The surface this nanobody covers on steroid delta-isomerase, an enzyme from Actinomycetes, runs along a helix, through the loop that follows it, and across neighbouring strands and loops.

Target sequence: MTVTREQVLAVVQSYCDLLTSGTAAQIADLYADDATVEDPLGADVLKGREAIQGFYATIEPLDRHGELKLVRATNNEAAFNFELTIKHANGGMVIAPIDVMTFDDNGKITSMRAFWTQDDIKQL

Starting nanobody: EVQLVESGGGLVQPGRSLTLSCAASGFDISEAVMGWYRQAPGKQRELVAAIFEDGTSYADSVKGRFTISRDNAKNSIYLQMNSLRPEDTALYYCAAFLLSDGKKYWGQGTQVTVSS

Predicted starting complex, target first:
């Protein structure tokens, strides 16, 4: 069984949709059990379901909107740019990372590396 | 200048309660996603609870037992920990994700030990 480019693109779109309204558990469900997350690059690498779900739980209390801007994919890897808009009482911000993901044969994300610094954040 | 100072840790018996406090300085907590993390020996640091405005999030393992809260006037957050179990034993960290710079800041940690 081999993951297809179409399946990879669908997971990337689902990831961005879940950044808008998904729970941390739903986002973590996209990942393989032993997957890794490095976000941003240079941060501690998170490994496994508990660490990854905990990472995404940080965004659950936020008024947020995720929008996929550009994606390139093979059968088992993708690089994509998206915007995450976060609104709060005193304004907001938009962060615009580039993420690189690898996938297993079942279409689960096996690694995610996010490329961004403070310069990729726009204050609203 | 961003500083987070935890307090309230200690040794407690299983089934008892404990309240952790975190005083923040150098920023207004209303402008950050505030949270509590914990790290048990040999494990990665994990989120326990997070709060921003009216929204909260909890780790599955603590739902129904732990409550995060904040007091903007004191620039502080709290973690009420009820029905403590030996598995809750860890170093507990206050953390702030500042929306202004996109960075996460950490306190020094306060030890919670649940043991008979």
């Amino acid at each position: 069984m081999t993951v297809t480019r179409e399946q990879v693109l669908a997971v990337v779109q689902s990831y961005c949709d879940l950044l808008t309204s998904g729970t941390a558990a739903q986002i973590a469900d996209l990942y393989a059990d032993d997957a890794t997350v490095e976000d941003p690059l240079g941060a501690d690498v998170l490994k496994g379901r508990e660490a990854i779900q905990g990472f995404y739980a940080t965004i659950e209390p936020l008024d947020r909107h995720g929008e996929l801007k550009l994606v390139r994919a093979t059968n088992n890897e993708a690089a994509f740019n998206f915007e995450l808009t976060i609104k709060h009482a005193n304004g907001g911000m938009v962060i615009a990372p580039i993420d690189v993901m690898t996938f297993d044969d079942n279409g689960k994300i096996t690694s995610m590396r996010a490329f961004w610094t403070q310069d990729d954040i726009k204050q609203l | 200048e961003v500083q987070l100072v935890e307090s309230g840790g200690g040794l407690v018996q299983p089934g008892r309660s404990l309240t952790l406090s975190c005083a923040a300085s150098g920023f207004d907590i209303s402008e950050a996603v505030m949270g509590w993390y914990r790290q048990a020996p040999g494990k990665q640091r994990e989120l326990v609870a997070a709060i921003f405005e009216d929204g909260t999030s909890y780790a599955d393992s603590v739902k129904g037992r732990f409550t995060i809260s904040r007091d903007n006037a004191k620039n502080s957050i709290y973690l009420q920990m009820n029905s403590l179990r030996p598995e809750d034993t860890a170093l507990y960290y206050c953390a702030a994700f500042l929306l202004s710079d996109g960075k996460k800041y950490w306190g020094q940690g306060t030890q919670v030990t649940v043991s008979s």

All structures here are predicted, and every outcome is computed from them rather than measured. Residues are numbered sequentially along each chain, not by an antibody scheme.

At the start, the binder's framework lies against the target helix, CDR2 meets the stretch around target E60, P61 and L62, and CDR3 reaches the strands. Each round mutates the incumbent, the best design so far.

## Round 1: Position 104

What does K to F at position 104, in CDR3, do? The design ranks about the same, and the incumbent stays. The lysine only grazes target T58, whereas the phenylalanine rests against it. Meanwhile binder D101 loses its contact with target Q118, which may offset any gain.

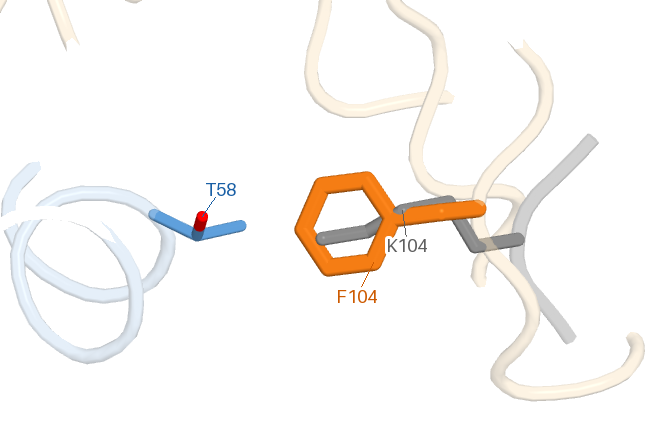
K to F at position 104 beside target T58, with the old side chain gray, the new one orange and the target's residues blue. Only one of the repeated predictions is pictured each time, with dashes for its possible hydrogen bonds; some don't hold up in repeat predictions, and the text doesn't count them.

## Round 2: Positions 53, 57 and 101

How about E to Q at position 53, S to H at position 57 and D to H at position 101? This variant ranks far worse. In the incumbent, E53 hydrogen-bonds to the backbone of target A89, S57 bonds to target E60, and D101 touches target Q118. The variant cannot be placed reliably on the target, so which change does the damage is unclear.

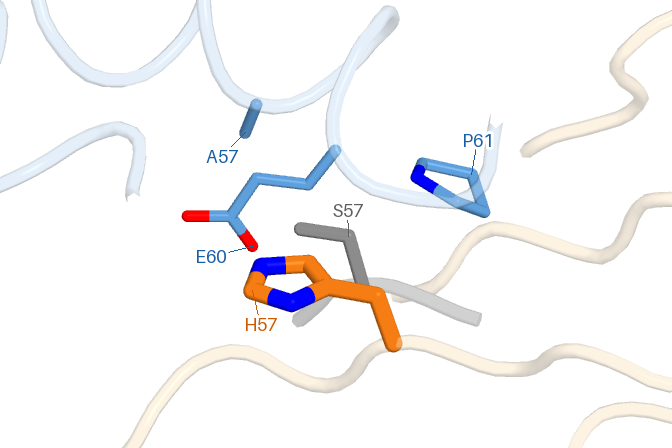
S to H at position 57, with target A57, E60 and P61.

## Round 3: Position 100

Does S to A at position 100 matter? Computed binding is essentially unchanged, and serine stays. This CDR3 residue gives up a backbone hydrogen bond to target Q123 and now only brushes target Q118 and Q123. Neither that bond nor the hydroxyl seems to contribute much here.

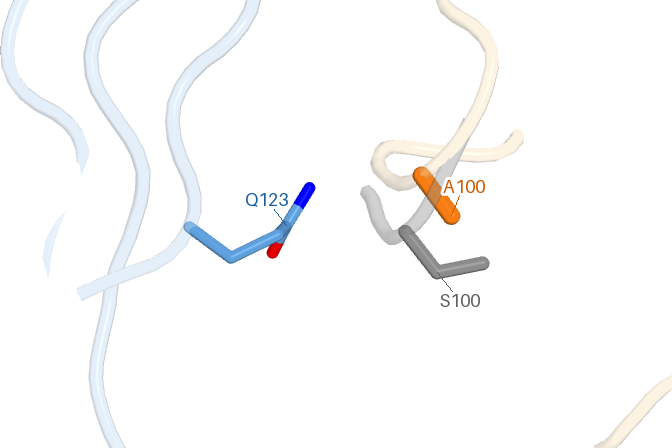
S to A at position 100, with target Q123.

## Round 4: Positions 52, 103 and 104

What follows from F to H at position 52, K to T at position 103 and K to Y at position 104? Together they are predicted to weaken binding. Binder H52 keeps target P61 and L62 but loses target H88, and binder L99 slips off target M93. New hydrogen bonds, including binder T103 to target Q118 and binder Y104 to target T58, apparently fail to repay the lost packing.

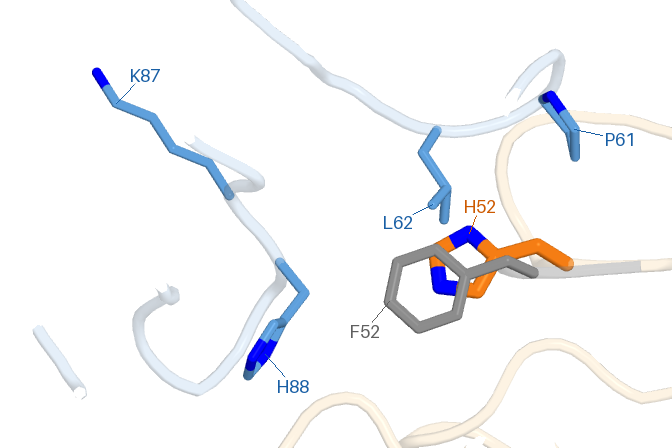
F to H at position 52, with target P61, L62 and H88.

## Round 5: Positions 33, 99 and 104

How does the design take V to I at position 33, L to K at position 99 and K to T at position 104? Computed binding drops sharply, and no dependable complex emerges. The incumbent's V33, in CDR1, touches target L62, while its L99 nestles against target I86, H88 and M93. A charge on that largely nonpolar patch is a plausible cause, though it is not tested alone.

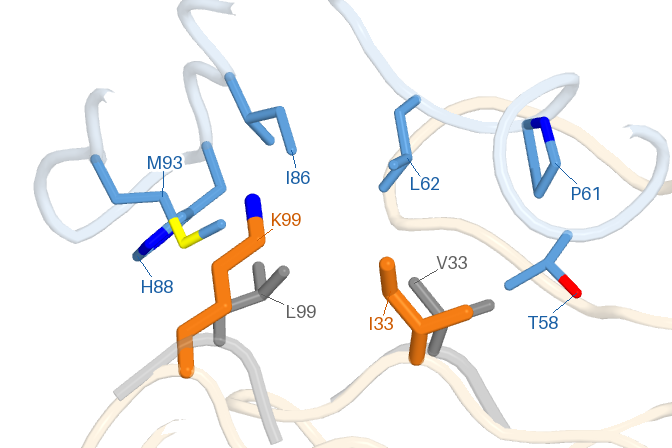
L to K at position 99 and V to I at position 33, laid onto the earlier design's pose, with target L62, I86, H88 and M93.

## Round 6: Positions 52, 57 and 100

What about F to Y at position 52, S to F at position 57 and S to G at position 100? The result is a far poorer predicted binder, with no trustworthy placement. A ring may not fit where binder S57 meets target A57 and E60. The added hydroxyl at position 52 or a more flexible CDR3 could also contribute.

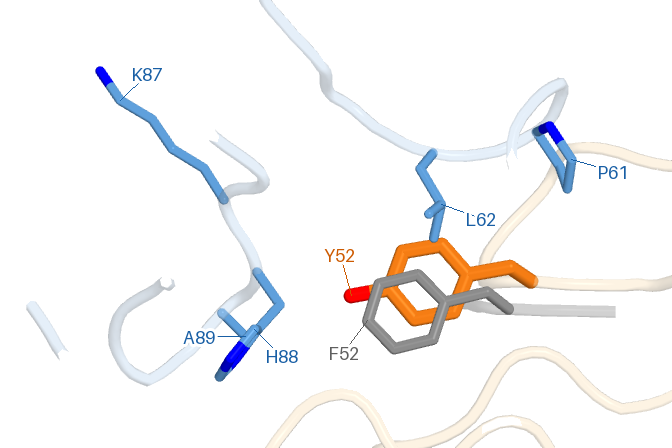
F to Y at position 52, with target P61, L62, H88 and A89.

## Round 7: Position 57

What does S to D at position 57 do alone? It is predicted to weaken binding greatly. The serine hydrogen-bonds to target E60, so aspartate would put one negative charge beside another. Repulsion is a reasonable guess, but the modelled complex is too uncertain to show it.

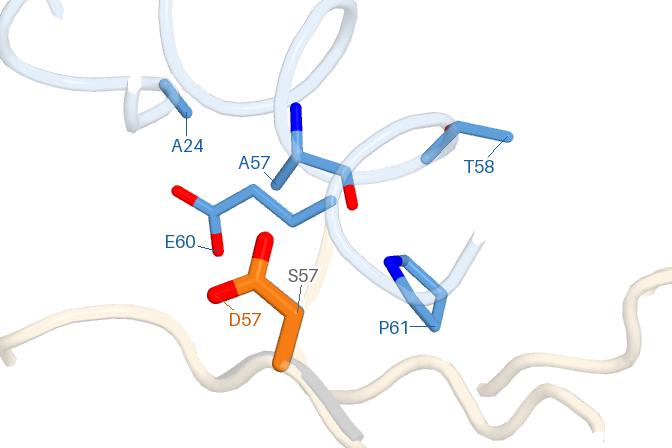
S to D at position 57, laid onto the earlier design's pose, with target A57, T58, E60 and P61.

## Round 8: Position 101

And D to N at position 101, in CDR3? It ranks better and becomes the incumbent. Both side chains lie against target Q118, so the contacts do not explain the gain. Asparagine keeps roughly the same shape without the charge, which may make it less costly to shield from water.

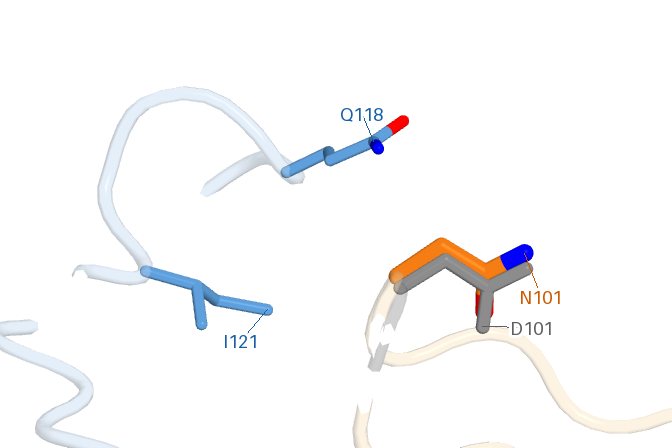
D to N at position 101, with target Q118 and I121.

## Round 9: Position 55

What comes of G to I at position 55, in CDR2? Computed binding goes down. Isoleucine presses on target P61, which glycine hardly reaches, and the framework gains some contact with the helix. However, binder E53 leaves target H88, and binder S57 loses its bond to the backbone of target A57 and its packing against target E60. The branched side chain may be nudging the rest of CDR2 out of place.

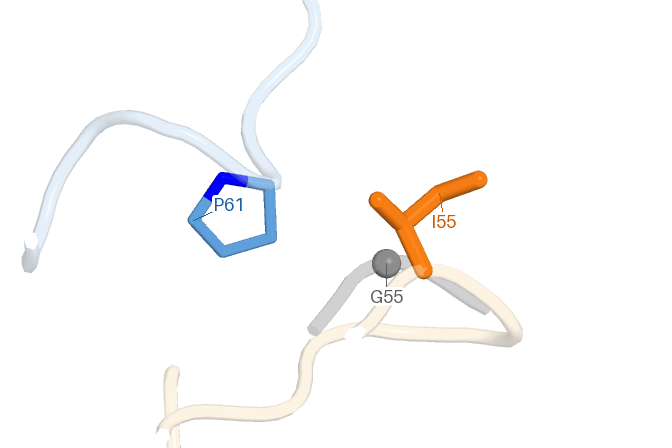
G to I at position 55, with target P61.

## Round 10: Position 57

How does S to M at position 57 fare? It ranks far worse, with no reliable bound arrangement. The incumbent's serine hydrogen-bonds to target E60 and the backbone of target A57, a job methionine's side chain cannot do. Since methionine is neutral, charge alone cannot explain this position's sensitivity, and size probably matters too.

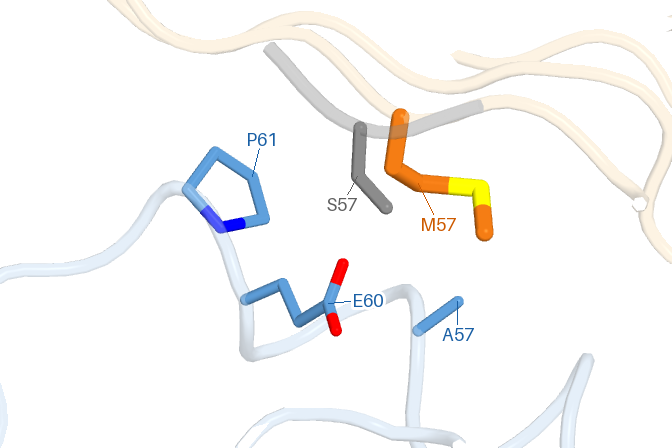
S to M at position 57, with target A57, E60 and P61.

## Round 11: Positions 55, 97 and 102

What happens with G to R at position 55, F to L at position 97 and G to W at position 102? The trio is predicted to strengthen binding, and all three are carried forward.

Where glycine only skims the target, W102 in CDR3 settles against target I59, L62, I86, M93, I95 and W116. Binder L97 reaches target T58, whereas the phenylalanine has no steady partner. Binder R55 lies along target P61 and hydrogen-bonds to its backbone, something isoleucine's side chain cannot offer. The gain comes despite binder E53 letting go of target H88 and A89. Covering a hydrophobic patch with a large ring looks like the main benefit, but no variant isolates it.

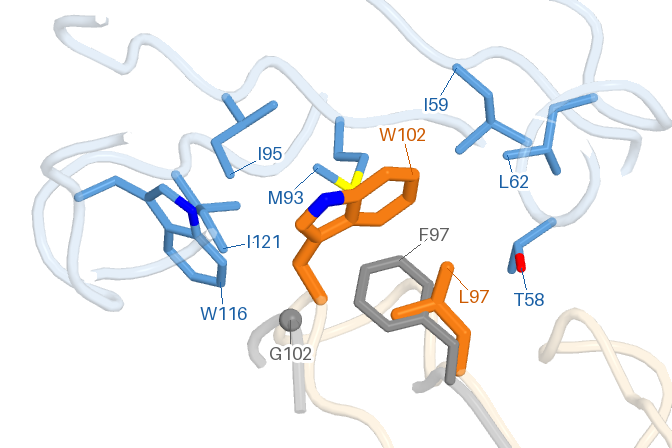
G to W at position 102 and F to L at position 97, with target T58, I59, L62, M93, I95 and W116.

## Round 12: Positions 55, 99 and 100

Where do R to K at position 55, L to W at position 99 and S to T at position 100 lead? They give a much poorer predicted binder. Binder K55 still touches target P61 but lacks the hydrogen bond, and binder W99 keeps target H88 while losing target L62. Binder T100 preserves the backbone bond to target Q123. Binder F52 also loses target H88, suggesting that the bulky tryptophan may disturb its neighbours.

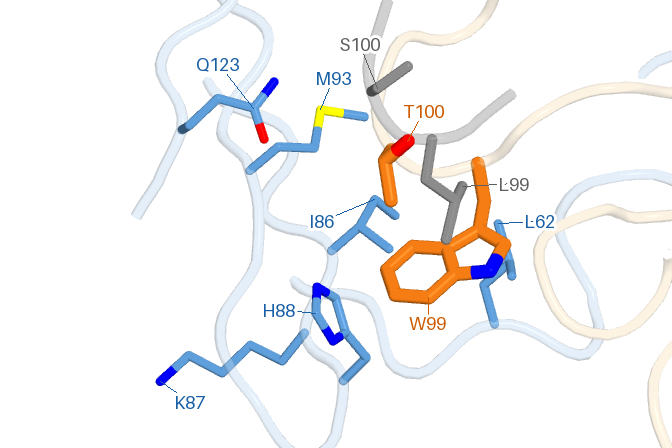
L to W at position 99 and S to T at position 100, with target L62, H88 and Q123.

## Round 13: Position 103

Does K to T at position 103 make a difference alone? The ranking holds about level, so lysine stays. Threonine turns a glancing contact with target Q118 into a hydrogen bond, and binder E31 bonds to target N90, while binder S57 loses target P61. Such polar bonds may gain little because they replace bonds to water.

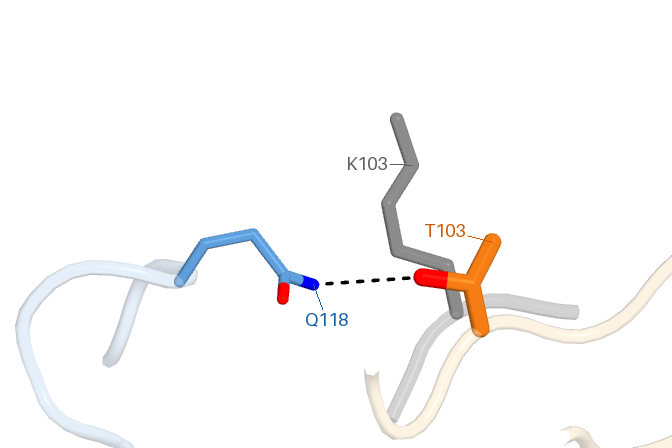
K to T at position 103, with target Q118.

## Round 14: Positions 97, 99 and 100

What of L to F at position 97, L to R at position 99 and S to R at position 100? Computed binding falls steeply, and the binder's placement becomes uncertain. The incumbent's L99 sits against target L62 and H88. As in round 5, a long, charged side chain may be unsuited to that spot, although the other two mutations could share the blame.

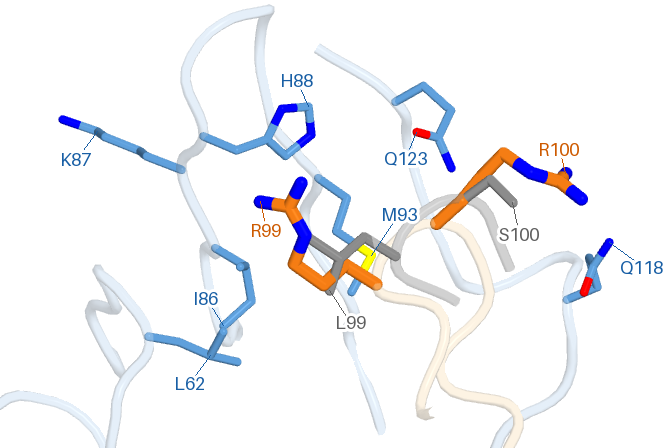
L to R at position 99 and S to R at position 100, with target L62, H88, Q118 and Q123.

## Round 15: Position 104

What does K to F at position 104 do on the present incumbent? This time it ranks better and is kept. Phenylalanine again rests on target T58, which lysine scarcely touches, and binder A50 joins it there. Binder S57 trades its hydrogen bond to target E60 for one to the backbone of target A57. The same mutation is neutral in round 1, so its value appears to depend on the intervening changes, perhaps L97 and W102 in the same loop.

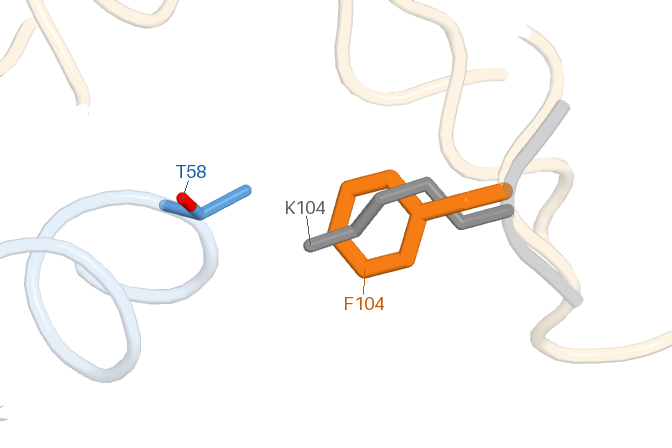
K to F at position 104, with target T58.

## Round 16: Positions 57, 99 and 100

How do S to I at position 57, L to V at position 99 and S to G at position 100 combine? They are predicted to weaken binding, and the incumbent stands. Binder I57 still touches target A57 and E60 but loses the hydrogen bond and target P61. Binder V99 exchanges target L62 for I86, while binder G100 keeps the backbone bond to target Q123. The framework also loses contacts with target G54 and Q53, hinting at a shift along the helix.

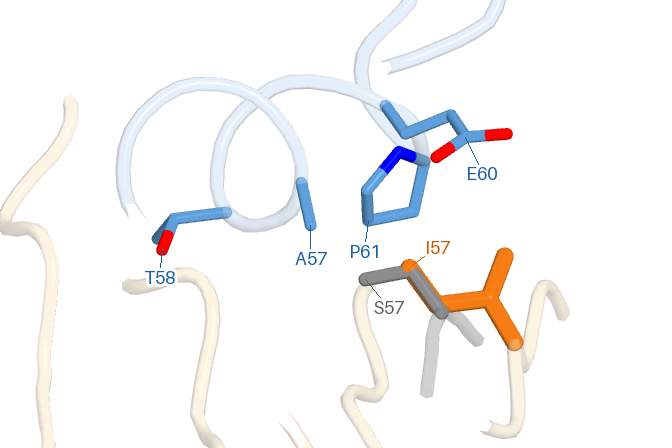
S to I at position 57, with target A57, T58, E60 and P61.

## What this target wants

The best design comes from round 15. It has a confidently predicted interface and ranks far better than the start. It carries G to R at position 55, F to L at position 97, D to N at position 101, G to W at position 102 and K to F at position 104.

Final sequence: EVQLVESGGGLVQPGRSLTLSCAASGFDISEAVMGWYRQAPGKQRELVAAIFEDRTSYADSVKGRFTISRDNAKNSIYLQMNSLRPEDTALYYCAALLLSNWKFYWGQGTQVTVSS

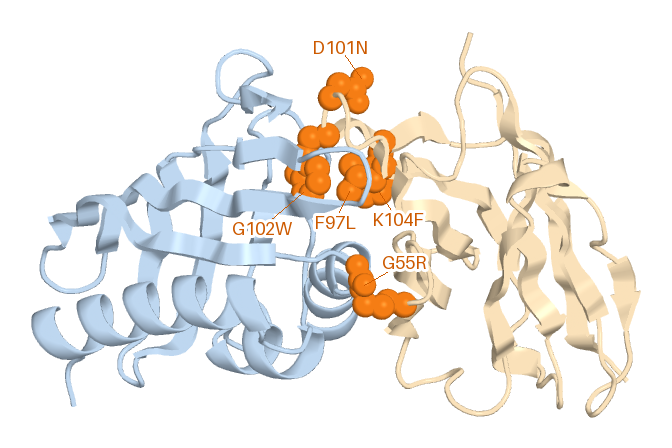
The whole final complex, with the target pale blue, the binder pale orange and the side chains that differ from the start as orange spheres.

The predictions favor a hydrophobic centre. Binder W102 covers the nonpolar patch spanning the target's helix and strands, binder F52 and L99 meet target L62 and H88, and binder V33, A50 and F104 gather around target T58. Support for W102 is shared with L97 and R55, since they arrive together, whereas N101 and F104 each improve the ranking as single mutations.

Around that centre, they favor particular polar residues on the binder: a small, neutral serine at 57, asparagine over aspartate at 101, and possibly arginine at 55 for its bond to the backbone of target P61. Framework residues Y37, Q44 and D60 add hydrogen bonds, though no round tests them.

The predictions argue against a larger or acidic residue at binder position 57, and against isoleucine in place of glycine at 55. Every variant that replaces binder F52 or L99 also ranks worse, although always alongside other mutations. Extra hydrogen bonds near target Q118 bring no clear benefit, so the computed results favor preserving nonpolar packing over adding polar contacts there.